Designing a Minibinder for a Bacteroidota Response Regulator

The target is a response regulator from Bacteroidota, or possibly one domain of it.

Target sequence: MIKLLWIDDNLDHDLTEKRMALYMEDDIDPHFARDATEAYYRLREDAFDVVIVDLRLPPGPDDMWNEHRDNGVQKYGHVLLSIVKGEMNGHFQHLHATRFGVFTIEAVEENPGLFLPPINLPEANFKMKTHAYYEDAFLDFIRNLNGS

Starting binder sequence: MSEEDLEEYKEEKEIARKFLKKHFGSDEALDEFLDRLFEKGEGDPNKIIQTLENLKEKEPELAEDLEEFIEYIKENPKKVKKVIKAHKKYLKEQ

Predicted structure:
Amino acid sequence: MIKLLWIDDNLDHDLTEKRMALYMEDDIDPHFARDATEAYYRLREDAFDVVIVDLRLPPGPDDMWNEHRDNGVQKYGHVLLSIVKGEMNGHFQHLHATRFGVFTIEAVEENPGLFLPPINLPEANFKMKTHAYYEDAFLDFIRNLNGS
Amino acid sequence: MSEEDLEEYKEEKEIARKFLKKHFGSDEALDEFLDRLFEKGEGDPNKIIQTLENLKEKEPELAEDLEEFIEYIKENPKKVKKVIKAHKKYLKEQ
């Protein structure tokens, strides 16, 4: 059983077929968060096998993002990953076995910081949404993250 | 797969489409969903019904249309069994 957290603000609008595909899989237990605030607290409070993050994620209502908002930050999925991976010896140590992936419309070239500390994302853990338009490719991405 | 088996499979997919089409962004996305749904059925319409009942609980906005599709399956068990069998033949030939 893969306990999945999928963090994406478009889950209710553009991703219905992928949500239903997840619910049909016997080996996947899907959970969802729609902004960085919700995702942050879910990650603080629970353990997951796989976490998939959209880079262009809204911050949500918590004032922890205020400094980022004032500085014009647009990619709260990136910020969230930086915080979580930067605190793996602290607040997020329960996630040490967790596999993190990025699932986004953006190209890999636009996001070189993902592959540097603290995130250190393996390149195989980055997937453009246009490269997983079909549900089989999306499910393979999740299973490959879990088996990596 | 015989031409008759393929035609029955396509016809049943068109019937399933009338219940669900509006919830999918493309015909291809709906077709992929239906192919996975029939694969999960494994020759048993009751497994398809169980899957749809779970989806109905998880996706309230689709619940009415999913209920109509569930009722179609319950009223047409022999026809749905043919579709599941035809789907298995289709996958073997891919």

Every structure and outcome here is a computed prediction, and none comes from a laboratory measurement.

Round 1. Following Lys58Glu, the target is predicted to be bound less well than by the parent, which for now is the starting design. Lys58, on the binder's third helix, lies against target Tyr23. The mutant yields no reliable model of the complex, so its contacts cannot explain the loss. Lys58 stays.

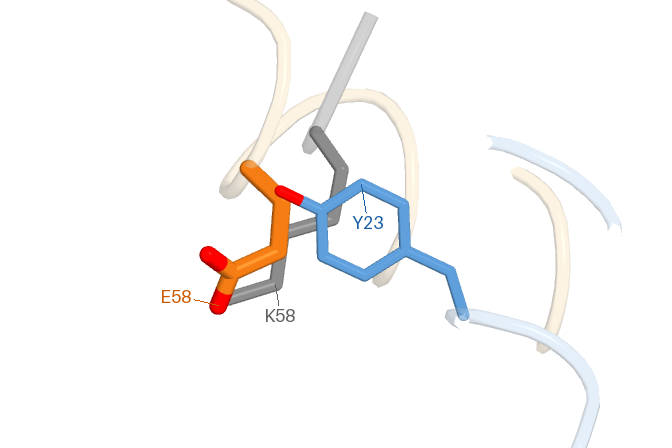
Lys58Glu beside target Tyr23, with the old side chain in gray, the new one in orange and target residues in blue. Dashes in these pictures mark polar contacts in a single prediction; the text counts only contacts that most of the models share.

Round 2. Consider Glu32Arg, which greatly improves predicted binding. Glu32, on the binder's second helix, hydrogen-bonds to the backbone of target Glu135 and Asp136, but this holds its negative charge close to theirs. Arginine keeps the contact with target Tyr134 and Glu135 and forms salt bridges with target Glu17 and Glu135. Turning repulsion into attraction probably explains the gain. Nearby, binder His23 and Phe24 now engage target Thr16, through a backbone hydrogen bond and packing respectively. This design becomes the parent.

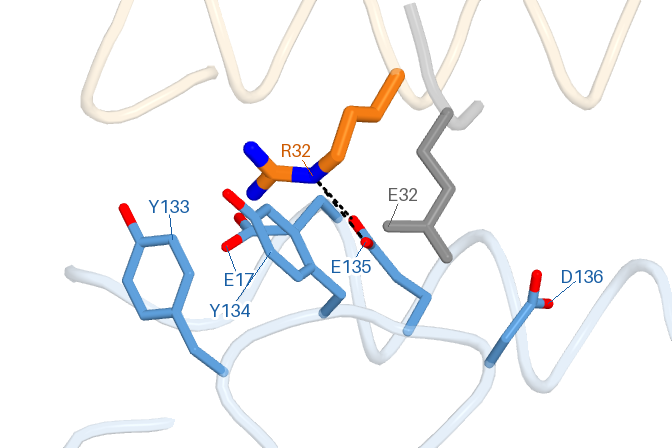
Glu32Arg with target Glu17, Tyr133, Tyr134, Glu135 and Asp136.

Round 3. Leu37Ala is a large loss for predicted binding. Both side chains only graze target Met24 from the second helix, so direct contact explains little. Farther away, binder His23 and Phe24 lose their hold on target Thr16. The leucine may support the binder's own helix packing, and with it the shape of the binding face. Leu37 stays.

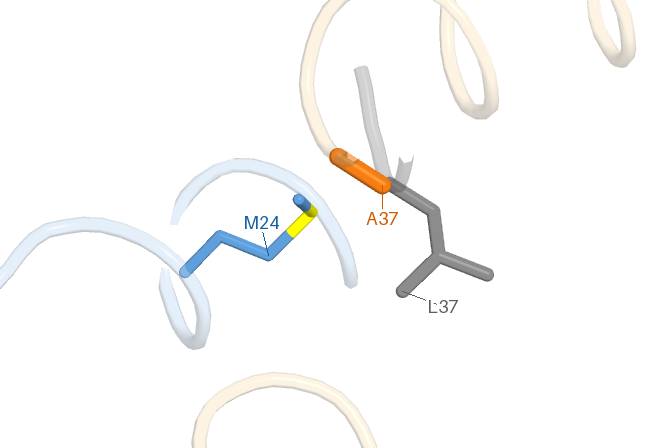
Leu37Ala beside target Met24.

Round 4. With Leu62Glu, the target is expected to be bound less well than by the parent. Leu62, on the binder's fourth helix, makes light contact with target Thr16 and Met20. Glutamate rests against Met20, but the binder's His23 and Phe24 contacts with target Thr16 disappear, as does the bridge from Arg32 to target Glu17. A charged group is probably a poor neighbor for the nonpolar methionine. The mutation is dropped.

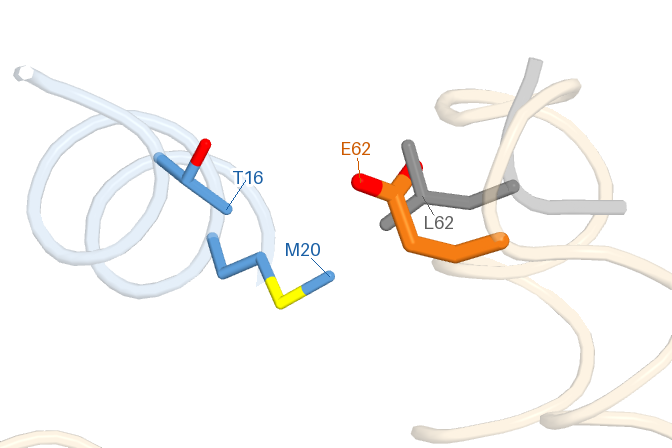
Leu62Glu with target Thr16 and Met20.

Round 5. Consider Phe24His, which worsens predicted binding. From the loop after the binder's first helix, Phe24 covers target Thr16, Glu17 and Met20. Histidine keeps only Met20, and binder Arg32 loses its bridge to target Glu17. The smaller, more polar ring seems less able to cover this stretch of target helix. The parent keeps Phe24.

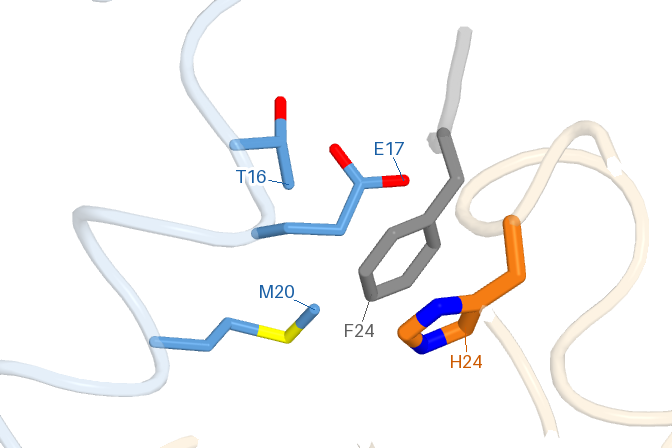
Phe24His with target Thr16, Glu17 and Met20.

Round 6. Thr51Ile/Lys58Tyr is roughly neutral for predicted binding. Both positions are on the binder's third helix and keep their partners: Ile51 meets target Met24, and Tyr58 meets target Tyr23. Binder Lys40 trades its links to target Asp26 and the Met24 backbone for a salt bridge with target Glu25. Either both mutations matter little here or their effects cancel. Neither is carried forward.

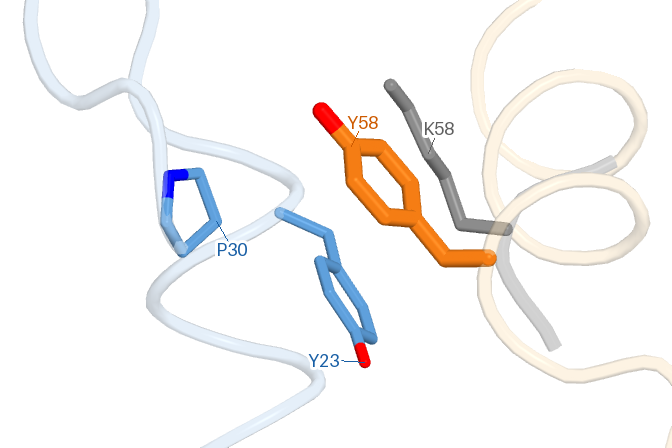
Lys58Tyr with target Tyr23 and Pro30.

Round 7. Following Phe24Trp/Glu59Asp, the target is predicted to be bound less well than by the parent. Tryptophan covers the same target residues as Phe24. In the loop after the binder's third helix, the shorter Asp59 keeps the salt bridge to target Arg19 but loses the packing and hydrogen bond that Glu59 makes with target Tyr23. Binder Arg32 also parts from target Glu17, and Arg36 from target Ala21 and Met24. A bulkier ring, a shorter acid or both could be responsible, and the pair is dropped.

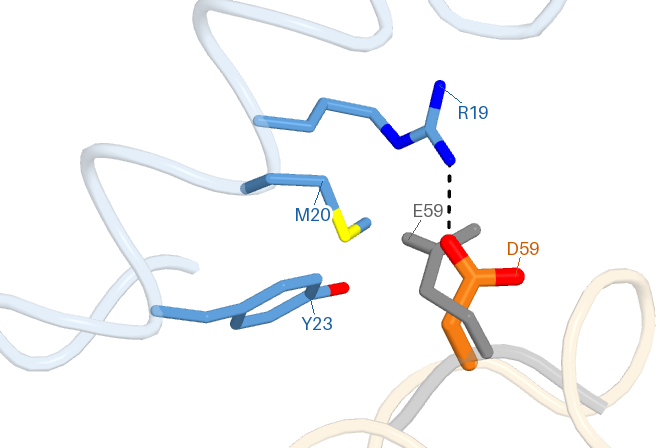
Glu59Asp with target Arg19, Met20 and Tyr23.

Round 8. Consider Leu62Met, which improves predicted binding. Where leucine only brushes target Thr16 and Met20, methionine settles against Met20, with no changes in contacts elsewhere. Its unbranched, flexible side chain probably reaches that surface more easily, and it does so without the charge that glutamate brings in round 4. This design becomes the parent.

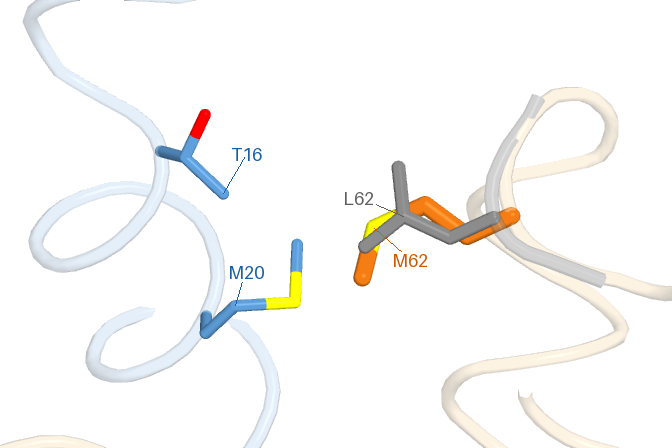
Leu62Met with target Thr16 and Met20.

Round 9. Arg36Val/Leu37Ile is a large loss for predicted binding. Arg36, on the binder's second helix, lies across target Ala21 and Met24 and forms salt bridges with target Glu25 and Asp136. Valine retains only Met24, while Ile37 grazes that residue much as leucine does. Binder Lys40 also loses its links to target Met24 and Asp26. Lost reach at position 36 may matter, and both new residues are beta-branched, which tends to destabilize a helix. Their effects cannot be separated, and neither is kept.

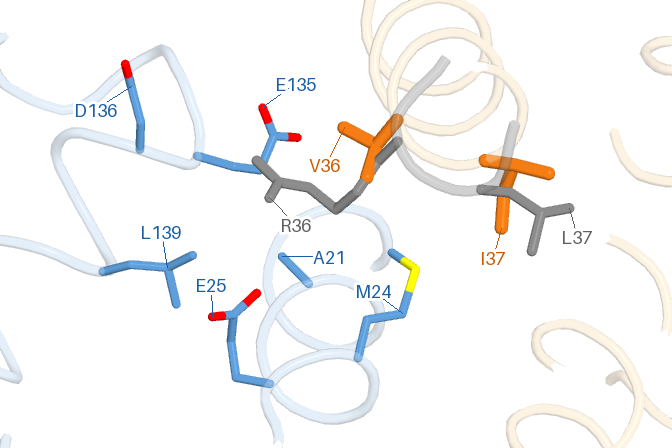
Arg36Val/Leu37Ile with target Ala21, Met24, Glu25, Glu135, Asp136 and Leu139.

Round 10. After Phe33His, the target is expected to be bound far less well than by the parent. Phe33, on the binder's second helix, sits against target Met20 and Met24. Histidine leaves Met20, keeps Met24, and now touches target Glu17 and Glu135, hydrogen-bonding to the Glu17 backbone. Binder His23 and Phe24 lose target Thr16 as well. The new polar contacts apparently cannot replace a hydrophobic ring between the methionines. Phe33 stays.

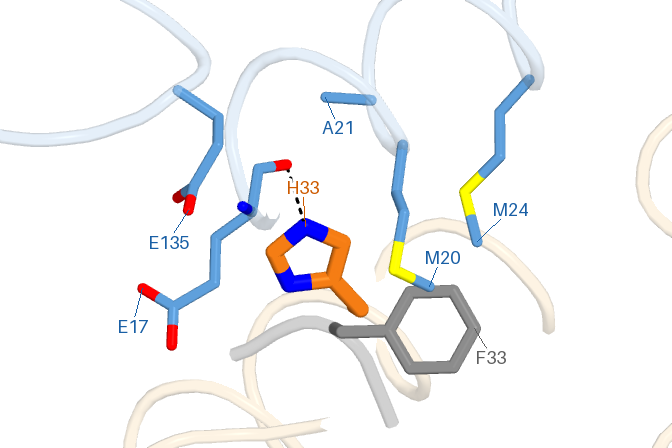
Phe33His with target Glu17, Met20, Ala21, Met24 and Glu135.

Round 11. Consider Lys58Glu on the current parent, where it worsens predicted binding. Glutamate lies against target Tyr23 just as lysine does, so the contacts offer no explanation. One possibility is that a positive charge suits the aromatic ring, or this generally acidic target, better than a negative one. That would also fit round 1. The parent is unchanged.

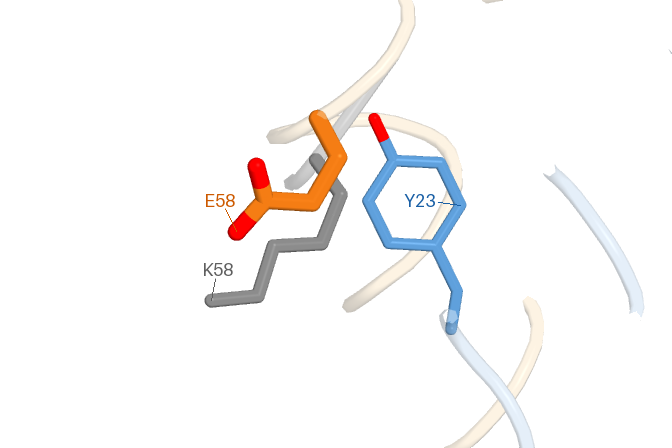
Lys58Glu beside target Tyr23.

Round 12. Lys58Tyr is a loss for predicted binding. The contact with target Tyr23 persists and nothing else shifts, so again the cause is not visible, although removal of the positive charge is a candidate. The neutral result in round 6 could reflect compensation by Thr51Ile, but that round also has a different parent. Lys58 is retained.

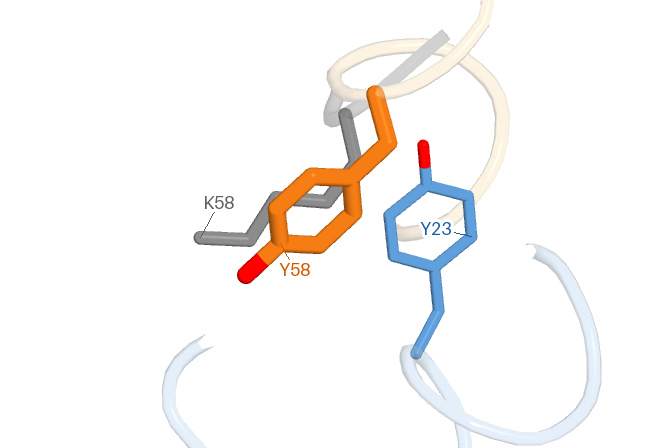
Lys58Tyr beside target Tyr23.

Round 13. Following Arg32Glu/Ile73Val, the target is predicted to be bound far less well than by the parent. Glu32 still touches target Tyr134, but it gives up the salt bridges to target Glu17 and Glu135 and puts like charge beside Glu135. Position 73, on the binder's fourth helix, has no lasting target contact with either side chain. Since round 2 tests the opposite change at position 32 alone, the charge reversal is the likely cause, though an effect of Val73 on the fold remains possible. Both mutations are dropped.

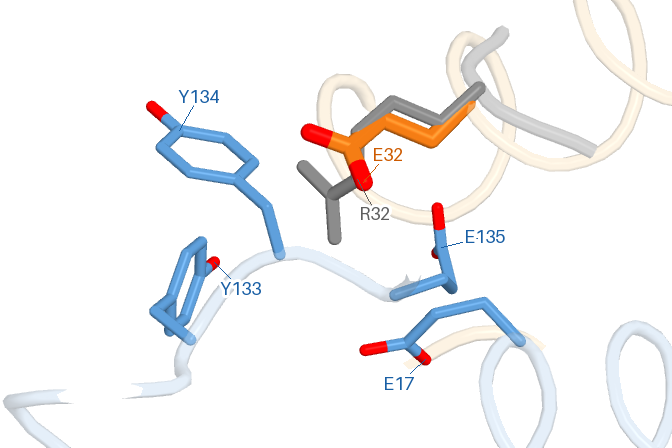
Arg32Glu with target Glu17, Tyr133, Tyr134 and Glu135.

Round 14. Consider Met62Ala, which greatly worsens predicted binding. Alanine is too short to keep methionine's contact with target Met20. As in round 4, binder His23 and Phe24 lose target Thr16, and Arg32 loses target Glu17. This suggests that a well-fitting side chain at position 62 helps seat the neighboring parts of the interface too. Met62 stays.

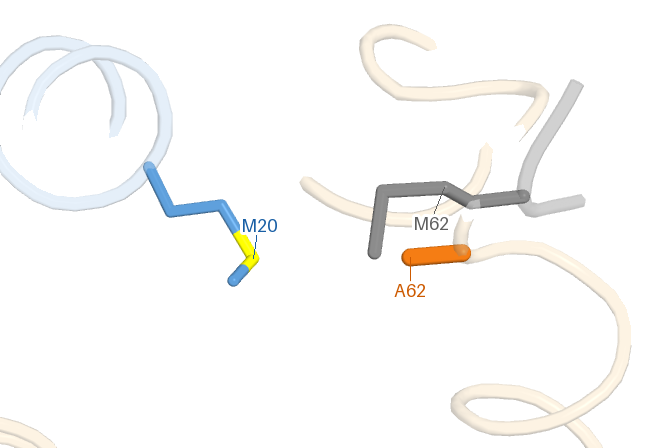
Met62Ala beside target Met20.

Round 15. Arg36Lys/Met62Trp is a large loss for predicted binding. Lysine keeps target Met24 and Glu25 but misses Ala21 and Asp136. Tryptophan touches target Thr16 and Met20, while binder His23 and Phe24 lose Thr16 and binder Leu55 loses Met20. The large ring may crowd out its neighbors, but the altered contacts at position 36 could also contribute. Neither mutation is kept.

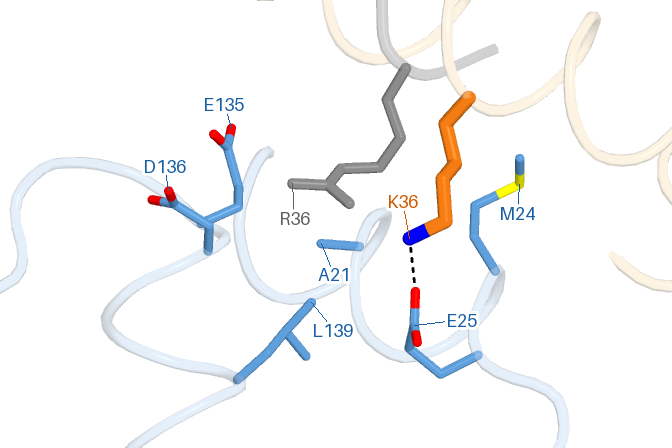
Arg36Lys with target Ala21, Met24, Glu25, Glu135, Asp136 and Leu139.

Round 16. With Arg36Met, the target is expected to be bound about as well as by the parent. Methionine cannot form the salt bridges to target Glu25 and Asp136, but it preserves the packing against target Ala21 and Met24 and adds Glu135. Binder Gly25 and Arg32 also gain hydrogen bonds to target His13 and Tyr133, respectively. Charge at position 36 therefore seems dispensable. Covering Ala21, which the valine and lysine variants fail to do, may matter more. With no clear gain, Arg36 stays.

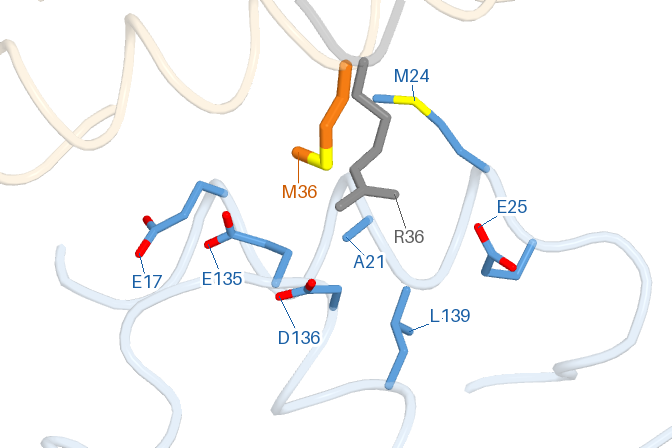
Arg36Met with target Glu17, Ala21, Met24, Glu25, Glu135, Asp136 and Leu139.

Round 17. Consider Lys22Glu, which leaves predicted binding essentially unchanged. Position 22, on the binder's first helix, makes no lasting contact with the target as either lysine or glutamate. That probably explains why a charge reversal is tolerated here but costly at positions 32 and 58. The parent is unchanged.

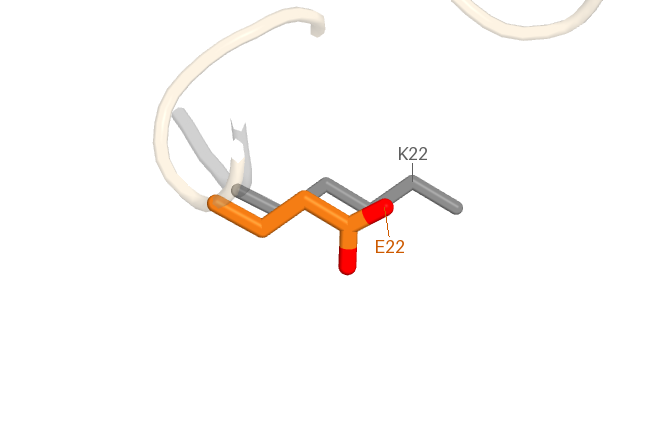
Lys22Glu, with no target residue near enough to be drawn.

Round 18. Phe38Ile/Glu59Asn is a gain for predicted binding. Position 38, on the second helix, has no lasting target contact before or after. Asn59 replaces the salt bridge to target Arg19 with a hydrogen bond and gives up contact with target Met20 and Tyr23. Meanwhile, the backbone of binder Phe24 and Gly25 hydrogen-bonds to target His13, and binder Arg32 comes to rest against target Tyr133. Altered internal packing or removal of a negative charge may let the binder settle differently, but neither mutation can be credited alone. Both are carried forward.

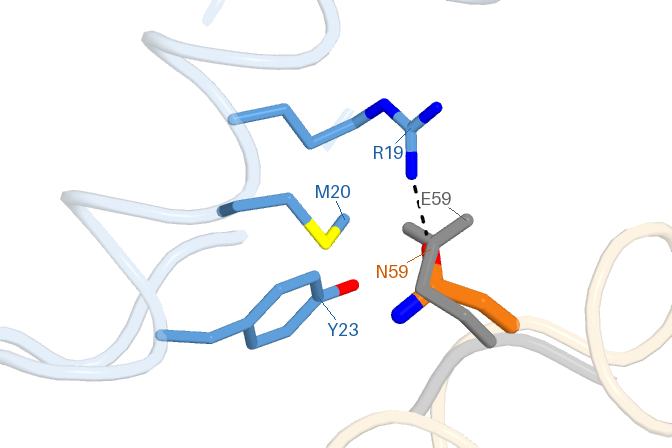
Glu59Asn with target Arg19, Met20 and Tyr23.

The best design overall is the one from round 18, carrying Glu32Arg/Phe38Ile/Glu59Asn/Leu62Met. Its interface is modelled with confidence, and it is predicted to bind far better than the starting design.

Final binder sequence: MSEEDLEEYKEEKEIARKFLKKHFGSDEALDRFLDRLIEKGEGDPNKIIQTLENLKEKNPEMAEDLEEFIEYIKENPKKVKKVIKAHKKYLKEQ

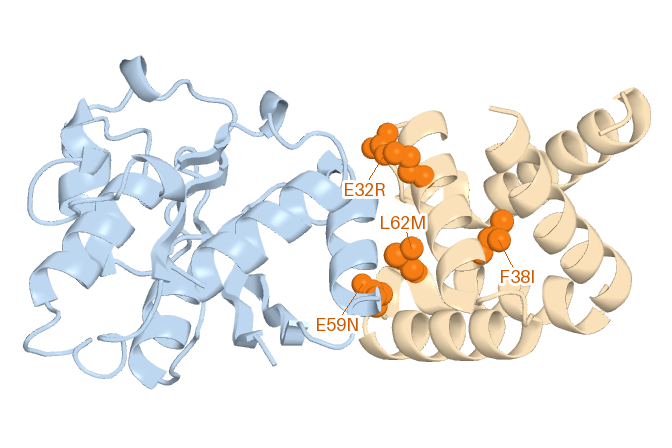
The whole final complex, with the target in pale blue, the binder in pale orange and the side chains that differ from the start as orange spheres.

The predictions favor a binder that covers the target helix bearing Met20 and Met24 with well-fitted hydrophobic side chains. Binder Phe33 spans those methionines, flanked by Thr51 and Leu55, while Phe24 covers target Thr16 and Glu17. Position 62 does best with a flexible, nonpolar methionine against target Met20. Position 36 appears to need a long side chain that covers target Ala21 and Met24, and either arginine or methionine serves. Leucine is favored at position 37 despite its modest contact.

Around this patch, the predictions favor arginine at binder position 32, between target Glu17 and Glu135, and lysine at position 58, beside target Tyr23. A neutral asparagine at position 59 can engage target Arg19, at least in combination with Ile38. They argue against acids at binder positions 32, 58 and 62, tyrosine alone at 58, histidine in place of Phe24 or Phe33, and alanine at 37 or 62. Tryptophan at 24 or 62 and beta-branched residues at 36 and 37 also call for caution, though each is tested only alongside another mutation.